Minibinder variants against phosphinothricin acetyltransferase

The target was phosphinothricin acetyltransferase, a bacterial enzyme that inactivates the herbicide phosphinothricin by acetylating it. The site centered on a helix rich in alanine and glutamate, together with neighboring strands and loops.

Target sequence: MPHSTPESITIAPLEDRYAAAVLDIYQHGIDTGHATFQADAGSWQEWDDSHLAAPRLGAFAGEELAGWAALSATSSRCVYAGVAEISIYVGTDHAGQGVGLMLLEALVAASEEAGIWTLTAGILTENTASIALHEKAGFRIVGTRERLGKMSFGPMAGQWRDVIEMERRSTSERFN

Starting binder, 64 residues: MEEEIERQLAAIAAEYGVSEEDQEKLRTAAQGLAAVFRVVGSAEAANPLVLRSFMERMYEHLQQ

In silico complex, binder last:
Amino acid sequence: MPHSTPESITIAPLEDRYAAAVLDIYQHGIDTGHATFQADAGSWQEWDDSHLAAPRLGAFAGEELAGWAALSATSSRCVYAGVAEISIYVGTDHAGQGVGLMLLEALVAASEEAGIWTLTAGILTENTASIALHEKAGFRIVGTRERLGKMSFGPMAGQWRDVIEMERRSTSERFN
Amino acid sequence: MEEEIERQLAAIAAEYGVSEEDQEKLRTAAQGLAAVFRVVGSAEAANPLVLRSFMERMYEHLQQ
């Protein structure tokens, strides 16, 4: 096993065979209590139904899934077909090693190729690492949605929580 | 696609003086992005402007 030397991280399409690893990474993020209002990762079918079929990305250290990123629709209205919400999760053993930024930059590029002109992210205010990550990738803070939801688990269970809304508008000529 | 990645990487390396270690990191990242583009069925996988922009952004991040 390589000692602390960072393994080369590769980005690749997320294949169904990684379903268990995806849900495991997702659950560990949920368990921080600052990633999402969702209390558990649920089933693969639920994950599959709630994310666009493409793009879906994995970051890999060798054959180990180090993180994943995918998109969700924001509206059923055709006029907003190019607007998607981002989900990005990095495994705890790979935190702080640039994996999140690599995934996010690759997802931005893949989303533009897939016809997405605006990416959005709703981030719990306590998740300052995620806010900083998105700012590095060119997202801007649009505003704060105050007390948007009541947390049902974790260290802030029972508390109403603010959500920072961030977005990135593509600068591609395709959409401008 | 592999040829276009190497062309853009060489140009970036010449322009910014990128170390061989960082060139390998950029190559690996770009190869991954290309694989993703093939899955989404877009852009003939080899849009040079997208590859260049992606690798430049990744290089900027490596220098932090």
């Amino acid at each position: 096993m390589p000692h602390s030397t960072p393994e080369s991280i590769t980005i690749a399409p997320l294949e169904d065979r990684y379903a268990a690893a995806v849900l495991d990474i997702y659950q560990h993020g949920i368990d921080t209590g600052h990633a999402t209002f969702q209390a558990d990762a649920g089933s693969w079918q639920e994950w599959d139904d709630s994310h666009l079929a493409a793009p879906r990305l994995g970051a890999f250290a060798g054959e180990e899934l180090a993180g994943w990123a995918a998109l969700s629709a924001t509206s059923s209205r055709c006029v907003y077909a190019g607007v998607a919400e981002i989900s990005i999760y990095v495994g705890t053993d790979h935190a702080g090693q640039g994996v999140g930024l690599m995934l996010l930059e690759a997802l931005v590029a893949a989303s533009e190729e897939a016809g997405i002109w605006t990416l959005t992210a709703g981030i719990l205010t306590e998740n300052t690492a995620s806010i900083a990550l998105h700012e590095k990738a060119g997202f801007r803070i649009v505003g704060t949605r105050e007390r948007l939801g009541k947390m049902s688990f974790g260290p802030m269970a029972g508390q109403w929580r603010d959500v920072i809304e961030m977005e990135r508008r593509s600068t591609s000529e395709r959409f401008n | 696609m592999e040829e276009e990645i190497e062309r853009q990487l060489a140009a970036i390396a010449a322009e910014y003086g990128v170390s061989e270690e960082d060139q390998e990191k950029l190559r690996t990242a770009a190869q991954g992005l290309a694989a993703v583009f093939r899955v989404v069925g877009s852009a003939e996988a080899a849009n040079p402007l997208v590859l260049r922009s992606f690798m430049e952004r990744m290089y900027e991040h490596l220098q932090q």

All structures and outcomes here came from computation, and no affinity was measured.

In the starting model, the binder's second helix lay across target Thr10, Ala12, Pro13, Pro55 and Leu57 and reached the target helix between Ala106 and Glu113. The binder's third helix ran along target Leu101, Met102, Glu105 and Ala106. Each trial made one mutation in the reference, meaning the best design up to that point, and was compared with it.

1. Mutating binder valine 40 to methionine greatly improved predicted target engagement. Val40, in the second helix, had rested against Pro55 in a target loop, whereas Met40 lay against Ala110, Glu113 and Ala114 on the target helix. Alanines leave room for an incoming side chain, and the longer, flexible methionine probably covered nonpolar surface that valine could not reach. Met40 was carried forward.

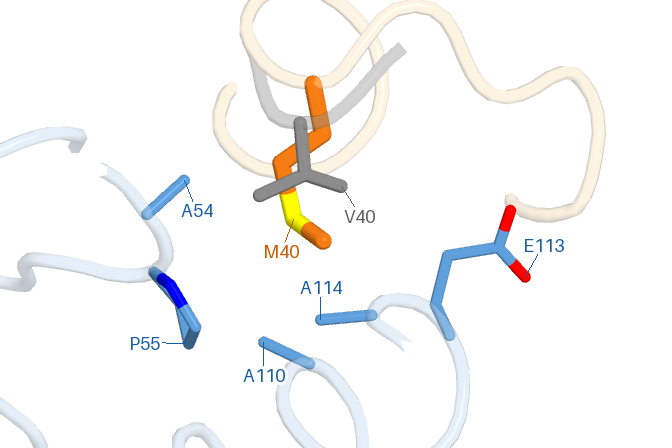
Valine 40 (gray) to methionine (orange), with target Pro55, Ala110, Glu113 and Ala114 in blue. Throughout, dashed lines are the polar contacts of just the one model drawn; some don't hold up in repeat predictions, and the text doesn't count them.

2. Against the reference, serine 53 to arginine won on predicted binding. Ser53, in the binder's third helix, had made no consistent contact, and Arg53 only grazed target Thr171. A positive charge may have suited the generally acidic target helix, but the contacts did not explain the gain. Arg53 joined Met40 in the reference.

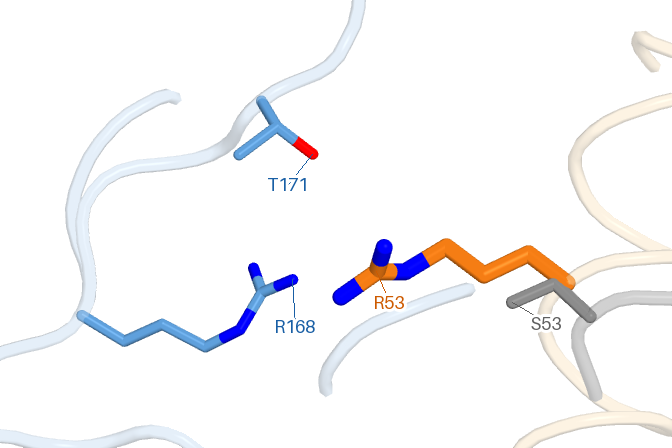
Serine 53 to arginine, with target Arg168 and Thr171.

3. What arginine 57 to glutamate did to modeled binding was weaken it severely. From the third helix, binder Arg57 had leaned on target Glu105, formed a salt bridge with it and hydrogen-bonded to the backbone of target Lys136. Glu57 lost these interactions and placed its own negative charge near Glu105, presumably turning attraction into repulsion. Arg57 was retained.

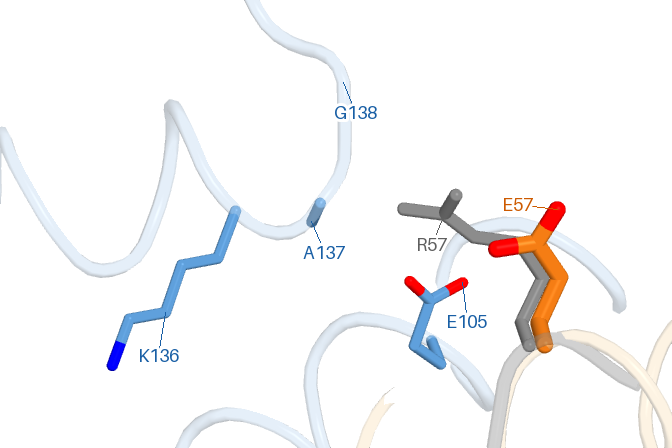
Arginine 57 to glutamate, with target Glu105, Lys136, Ala137 and Gly138.

4. Alanine 29 to isoleucine was modeled next, and it appeared to leave binding essentially unaffected. At this position in the binder's second helix, either residue only brushed target Met102. The larger hydrophobic side chain evidently found little extra surface to bury, and the reference kept Ala29.

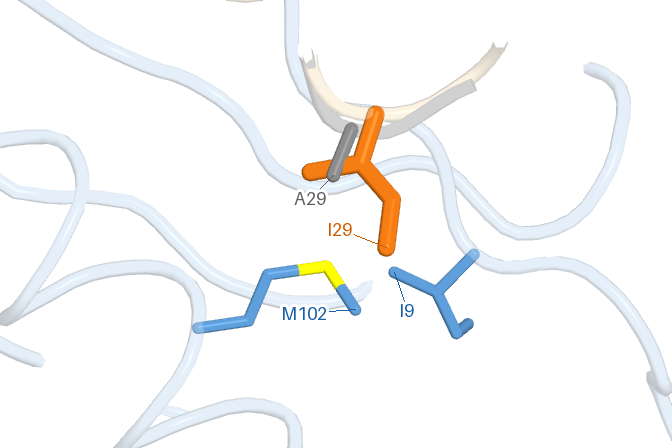
Alanine 29 to isoleucine, with target Ile9 and Met102.

5. The arginine 57 to tyrosine variant was predicted to bind far more weakly than the reference. It could not be placed on the target reliably, so its contacts were unknown. Tyrosine is large and can donate a hydrogen bond, but it cannot replace the salt bridge to target Glu105. Together with trial 3, this suggested that the position needed arginine's charge or reach, beyond simply avoiding an acid. Arg57 stayed.

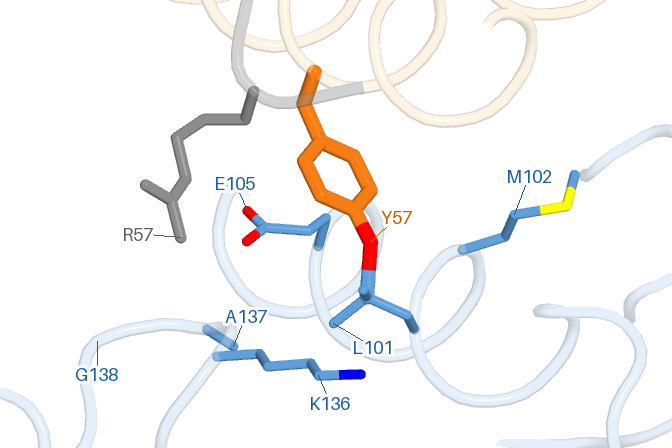
Arginine 57 to tyrosine, with target Leu101, Met102, Glu105 and Lys136.

6. Mutating phenylalanine 54 to isoleucine sharply reduced computed target engagement. Phe54, in the binder's third helix, had covered target Glu105 and Ala106. Ile54 reached only Glu105, and binder Met58 also lost its contact with that residue. Hydrophobicity alone seemed insufficient, perhaps because a shorter, branched side chain could not span the surface as the flat ring did. Phe54 was kept.

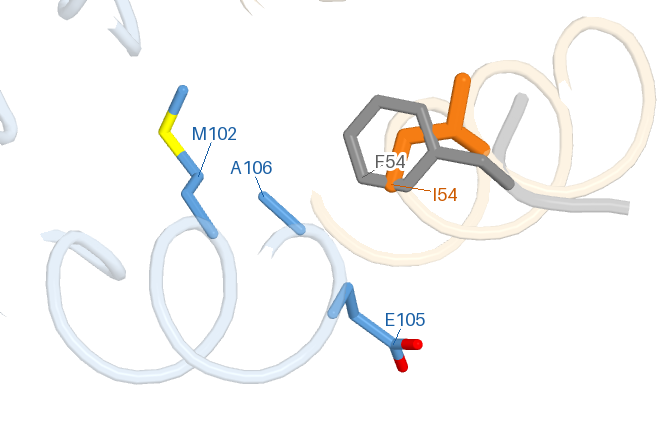
Phenylalanine 54 to isoleucine, with target Met102, Glu105 and Ala106.

7. Against the reference, methionine 40 to leucine lost on predicted binding. Binder Leu40 still met target Ala110 and Glu113 and touched Pro55, as valine had, but it gave up Ala114. Both branched residues tried here contacted Pro55, missed Ala114 and ranked below methionine, which suggested that reaching farther along the target helix mattered more than touching the loop. Met40 remained.

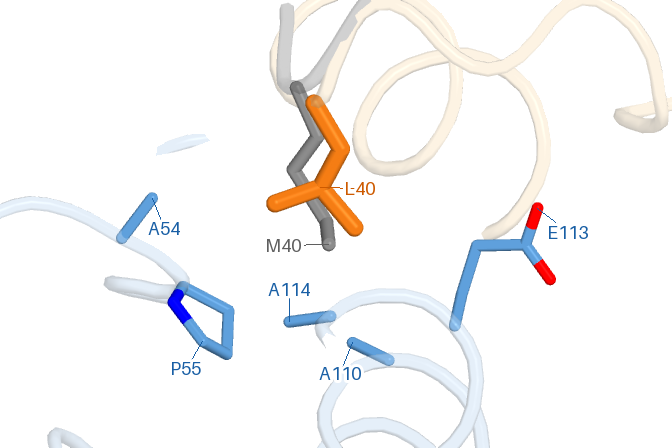
Methionine 40 to leucine, with target Pro55, Ala110, Glu113 and Ala114.

8. The modeled effect of valine 50 to isoleucine was to strengthen binding. Val50, early in the binder's third helix, had sat against target Ala109. Ile50 held that contact and extended to target Glu112 and Glu113. Glutamate has a nonpolar stem beneath its charged tip, and the added carbon may have improved packing against those stems. Ile50 was carried forward with Met40 and Arg53.

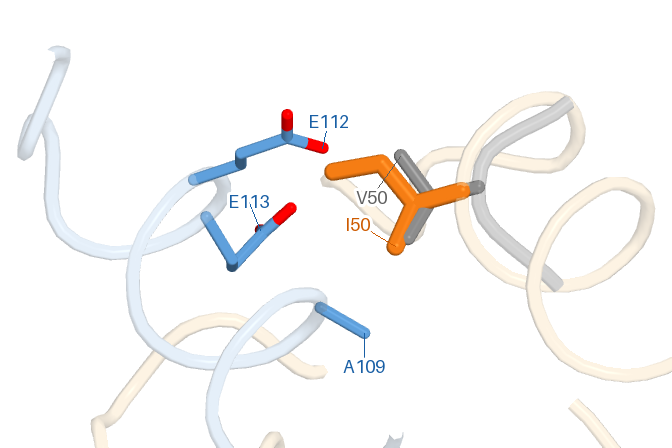
Valine 50 to isoleucine, with target Ala109, Glu112 and Glu113.

9. The valine 39 to glutamine variant was predicted to bind about as well as the reference. Both side chains reached from the binder's second helix to target Pro13. Glutamine's methylene groups could plausibly maintain that contact while its amide faced solvent, making polarity tolerable without adding anything. The reference kept Val39.

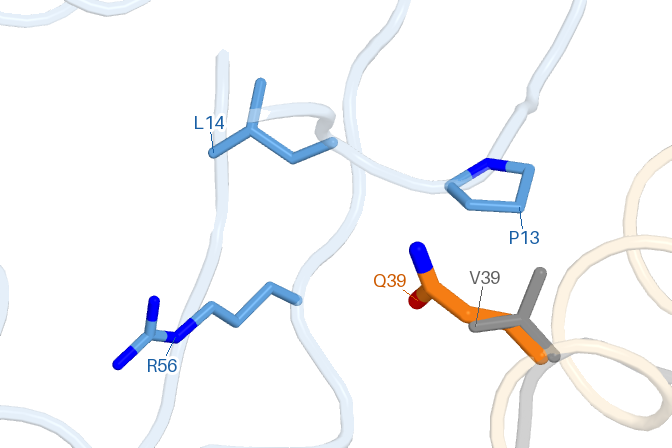
Valine 39 to glutamine, with target Pro13, Leu14 and Arg56.

10. With isoleucine 50 to glutamate, predicted target engagement fell far below that of the reference. Binder Glu50 lost contact with target Ala109 and Glu113 and stayed against Glu112, bringing like charges together. Elsewhere, binder Phe54 lost target Ala109, while binder Leu33 gained target Ala106. Repulsion and poorer nonpolar packing probably both contributed to the decline. Ile50 was retained.

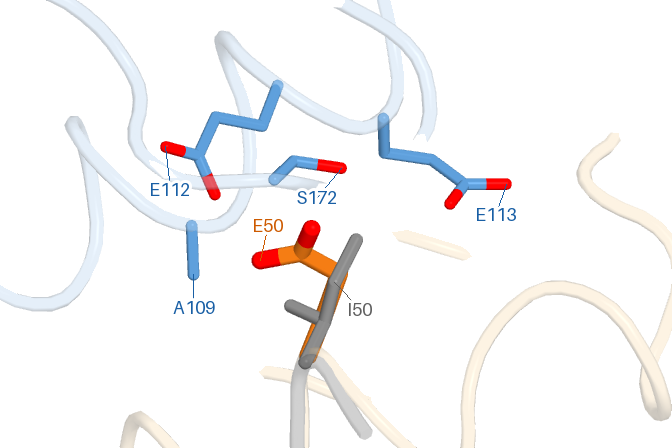
Isoleucine 50 to glutamate, with target Ala109, Glu112, Glu113 and Ser172.

11. Against the reference, phenylalanine 54 to asparagine lost heavily on computed binding. In this reference, binder Phe54 spanned target Glu105, Ala106 and Ala109. The variant adopted a different pose, in which Asn54 lay against target Glu126 and hydrogen-bonded to its backbone. That bond belonged to a much poorer-ranked arrangement and, as in trial 6, the result suggested that the aromatic ring was an important anchor. Phe54 stayed.

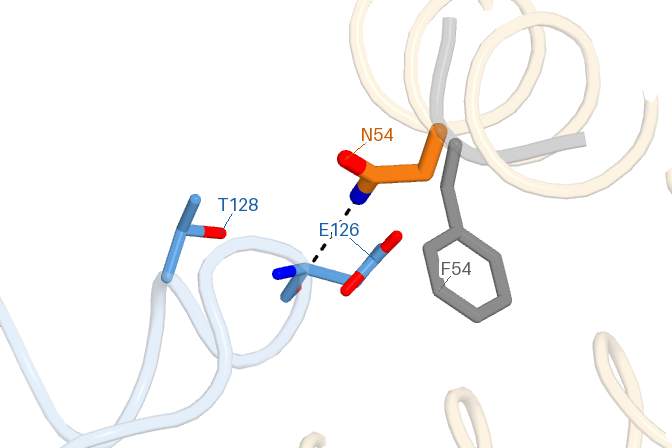
Phenylalanine 54 to asparagine, with the old binder laid onto the new pose beside target Glu126 and Thr128.

12. What histidine 61 to lysine did to predicted binding was weaken it greatly. His61, late in the binder's third helix, had contacted target Leu101 and Glu105 and hydrogen-bonded to the latter. Lys61 kept only Leu101. Binder Arg57 also lost its bond to the target Lys136 backbone and came near the like-charged target Arg168. Although lysine can pair with glutamate, it did not here, so histidine's shape and hydrogen-bond geometry seemed more useful than added charge. His61 was kept.

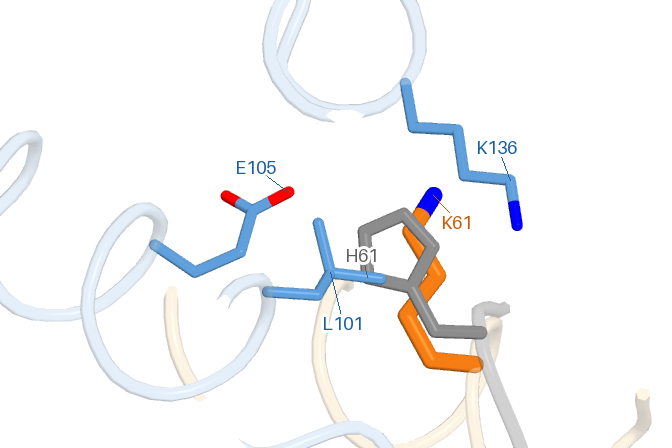
Histidine 61 to lysine, with target Leu101, Glu105 and Lys136.

13. When valine 36 to isoleucine was modeled, binding appeared about the same. Both residues, in the binder's second helix, nestled against Ala12, Pro13 and Leu57 on the target strands. The same substitution had helped at position 50, where it reached new neighbors, but here the extra carbon was apparently just accommodated. Val36 remained.

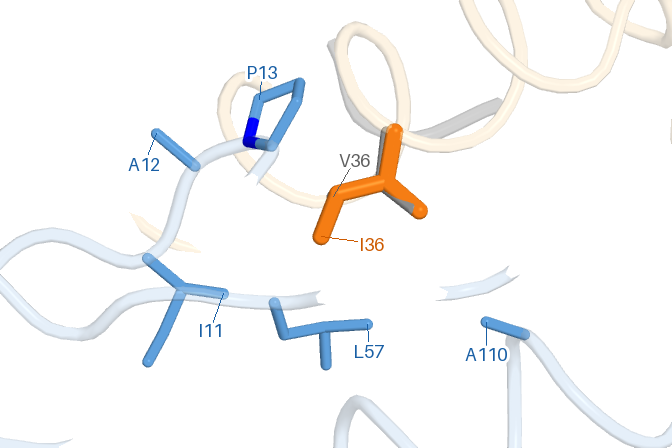
Valine 36 to isoleucine, with target Ile11, Ala12, Pro13, Leu57 and Ala110.

14. The glutamine 64 to glutamate variant showed predicted binding on par with the reference. Gln64, at the binder's C-terminal tip, had only skimmed target Lys136. Glu64 formed no lasting contact, although the backbone of binder Asn47 gained a hydrogen bond to target Glu113. The chain end may have been too mobile to hold a salt bridge with the lysine. The mutation was not carried forward.

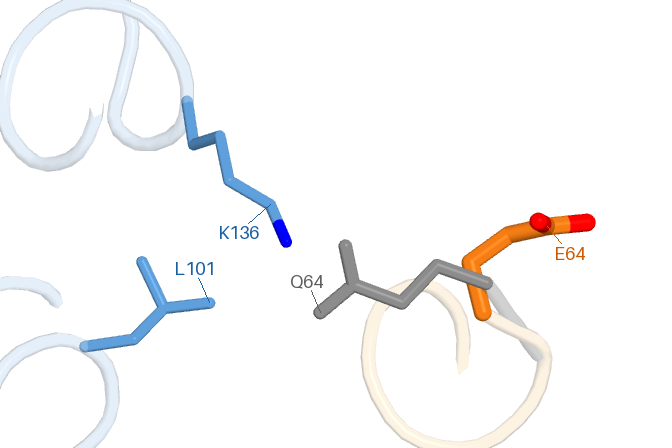
Glutamine 64 to glutamate, with target Leu101 and Lys136.

15. Mutating glycine 32 to isoleucine greatly reduced predicted target engagement. Gly32, in the binder's second helix, had lightly touched target Ile11 and Ala12, and the variant gave no trustworthy pose. Glycine's lack of a side chain may have let the helix approach the target strand more closely than a branched residue would allow. Gly32 was retained.

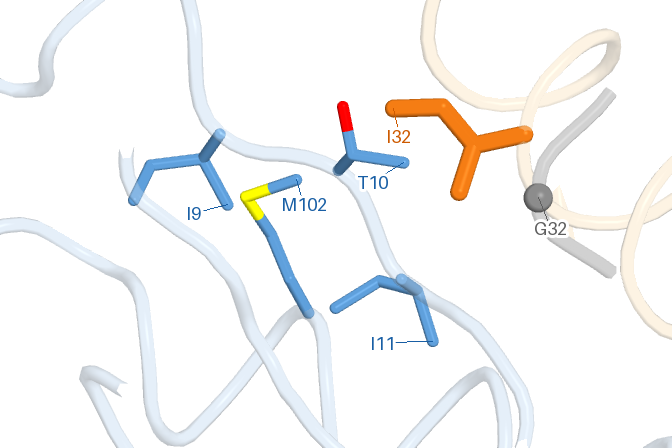
Glycine 32 to isoleucine, with target Ile9, Thr10, Ile11 and Met102.

16. Against the reference, glycine 32 to phenylalanine lost by a wide margin on predicted binding. The binder's placement was again too uncertain for contacts to be read. That a flat ring fared poorly as well was consistent with a shortage of space beside target Ile11 and Ala12, although no small replacement was tested. Gly32 stayed.

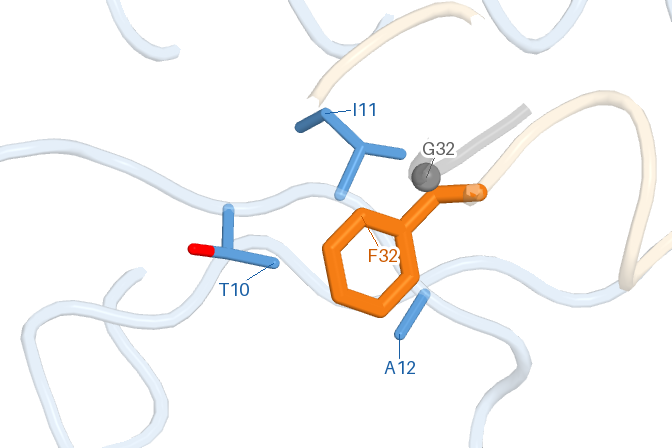
Glycine 32 to phenylalanine, with target Thr10, Ile11 and Ala12.

The best design overall combined valine 40 to methionine, valine 50 to isoleucine and serine 53 to arginine. It ranked far above the starting binder, and its interface was predicted with confidence.

Final sequence: MEEEIERQLAAIAAEYGVSEEDQEKLRTAAQGLAAVFRVMGSAEAANPLILRRFMERMYEHLQQ

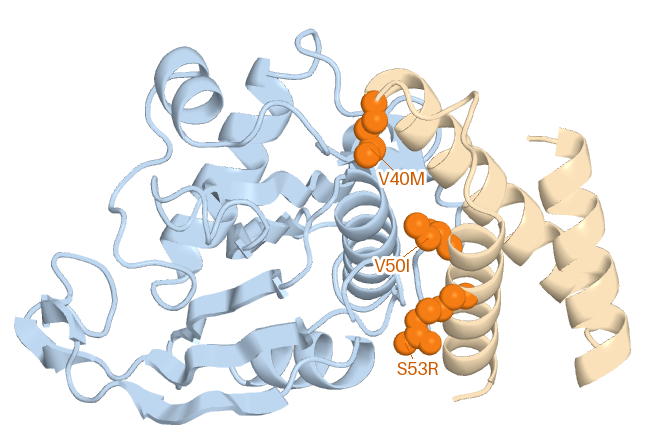
The whole final complex, with the target in pale blue, the binder in pale orange and the mutated side chains Met40, Ile50 and Arg53 as orange spheres.

The predictions favored a binder that covered the target helix with well-fitted nonpolar side chains: methionine at binder position 40 reaching target Ala114, isoleucine at 50 over target Ala109, Glu112 and Glu113, and phenylalanine at 54 across target Glu105, Ala106 and Ala109. Beside this patch, they favored binder Arg57 and His61 as polar partners for target Glu105. Arginine was also preferred to serine at binder position 53, for unclear reasons, since it ended up near the like-charged target Arg168.

Facing the target strands, the predictions favored glycine at binder position 32 and accepted valine or isoleucine at 36 and valine or glutamine at 39. Extra bulk at 29 and a negative charge at 64 made little difference. The binder changes to avoid were acids at 50 or 57, bulky residues at 32, shorter branched residues at 40, loss of the ring at 54, and replacements at 57 or 61 that gave up the salt bridge or hydrogen bond to target Glu105.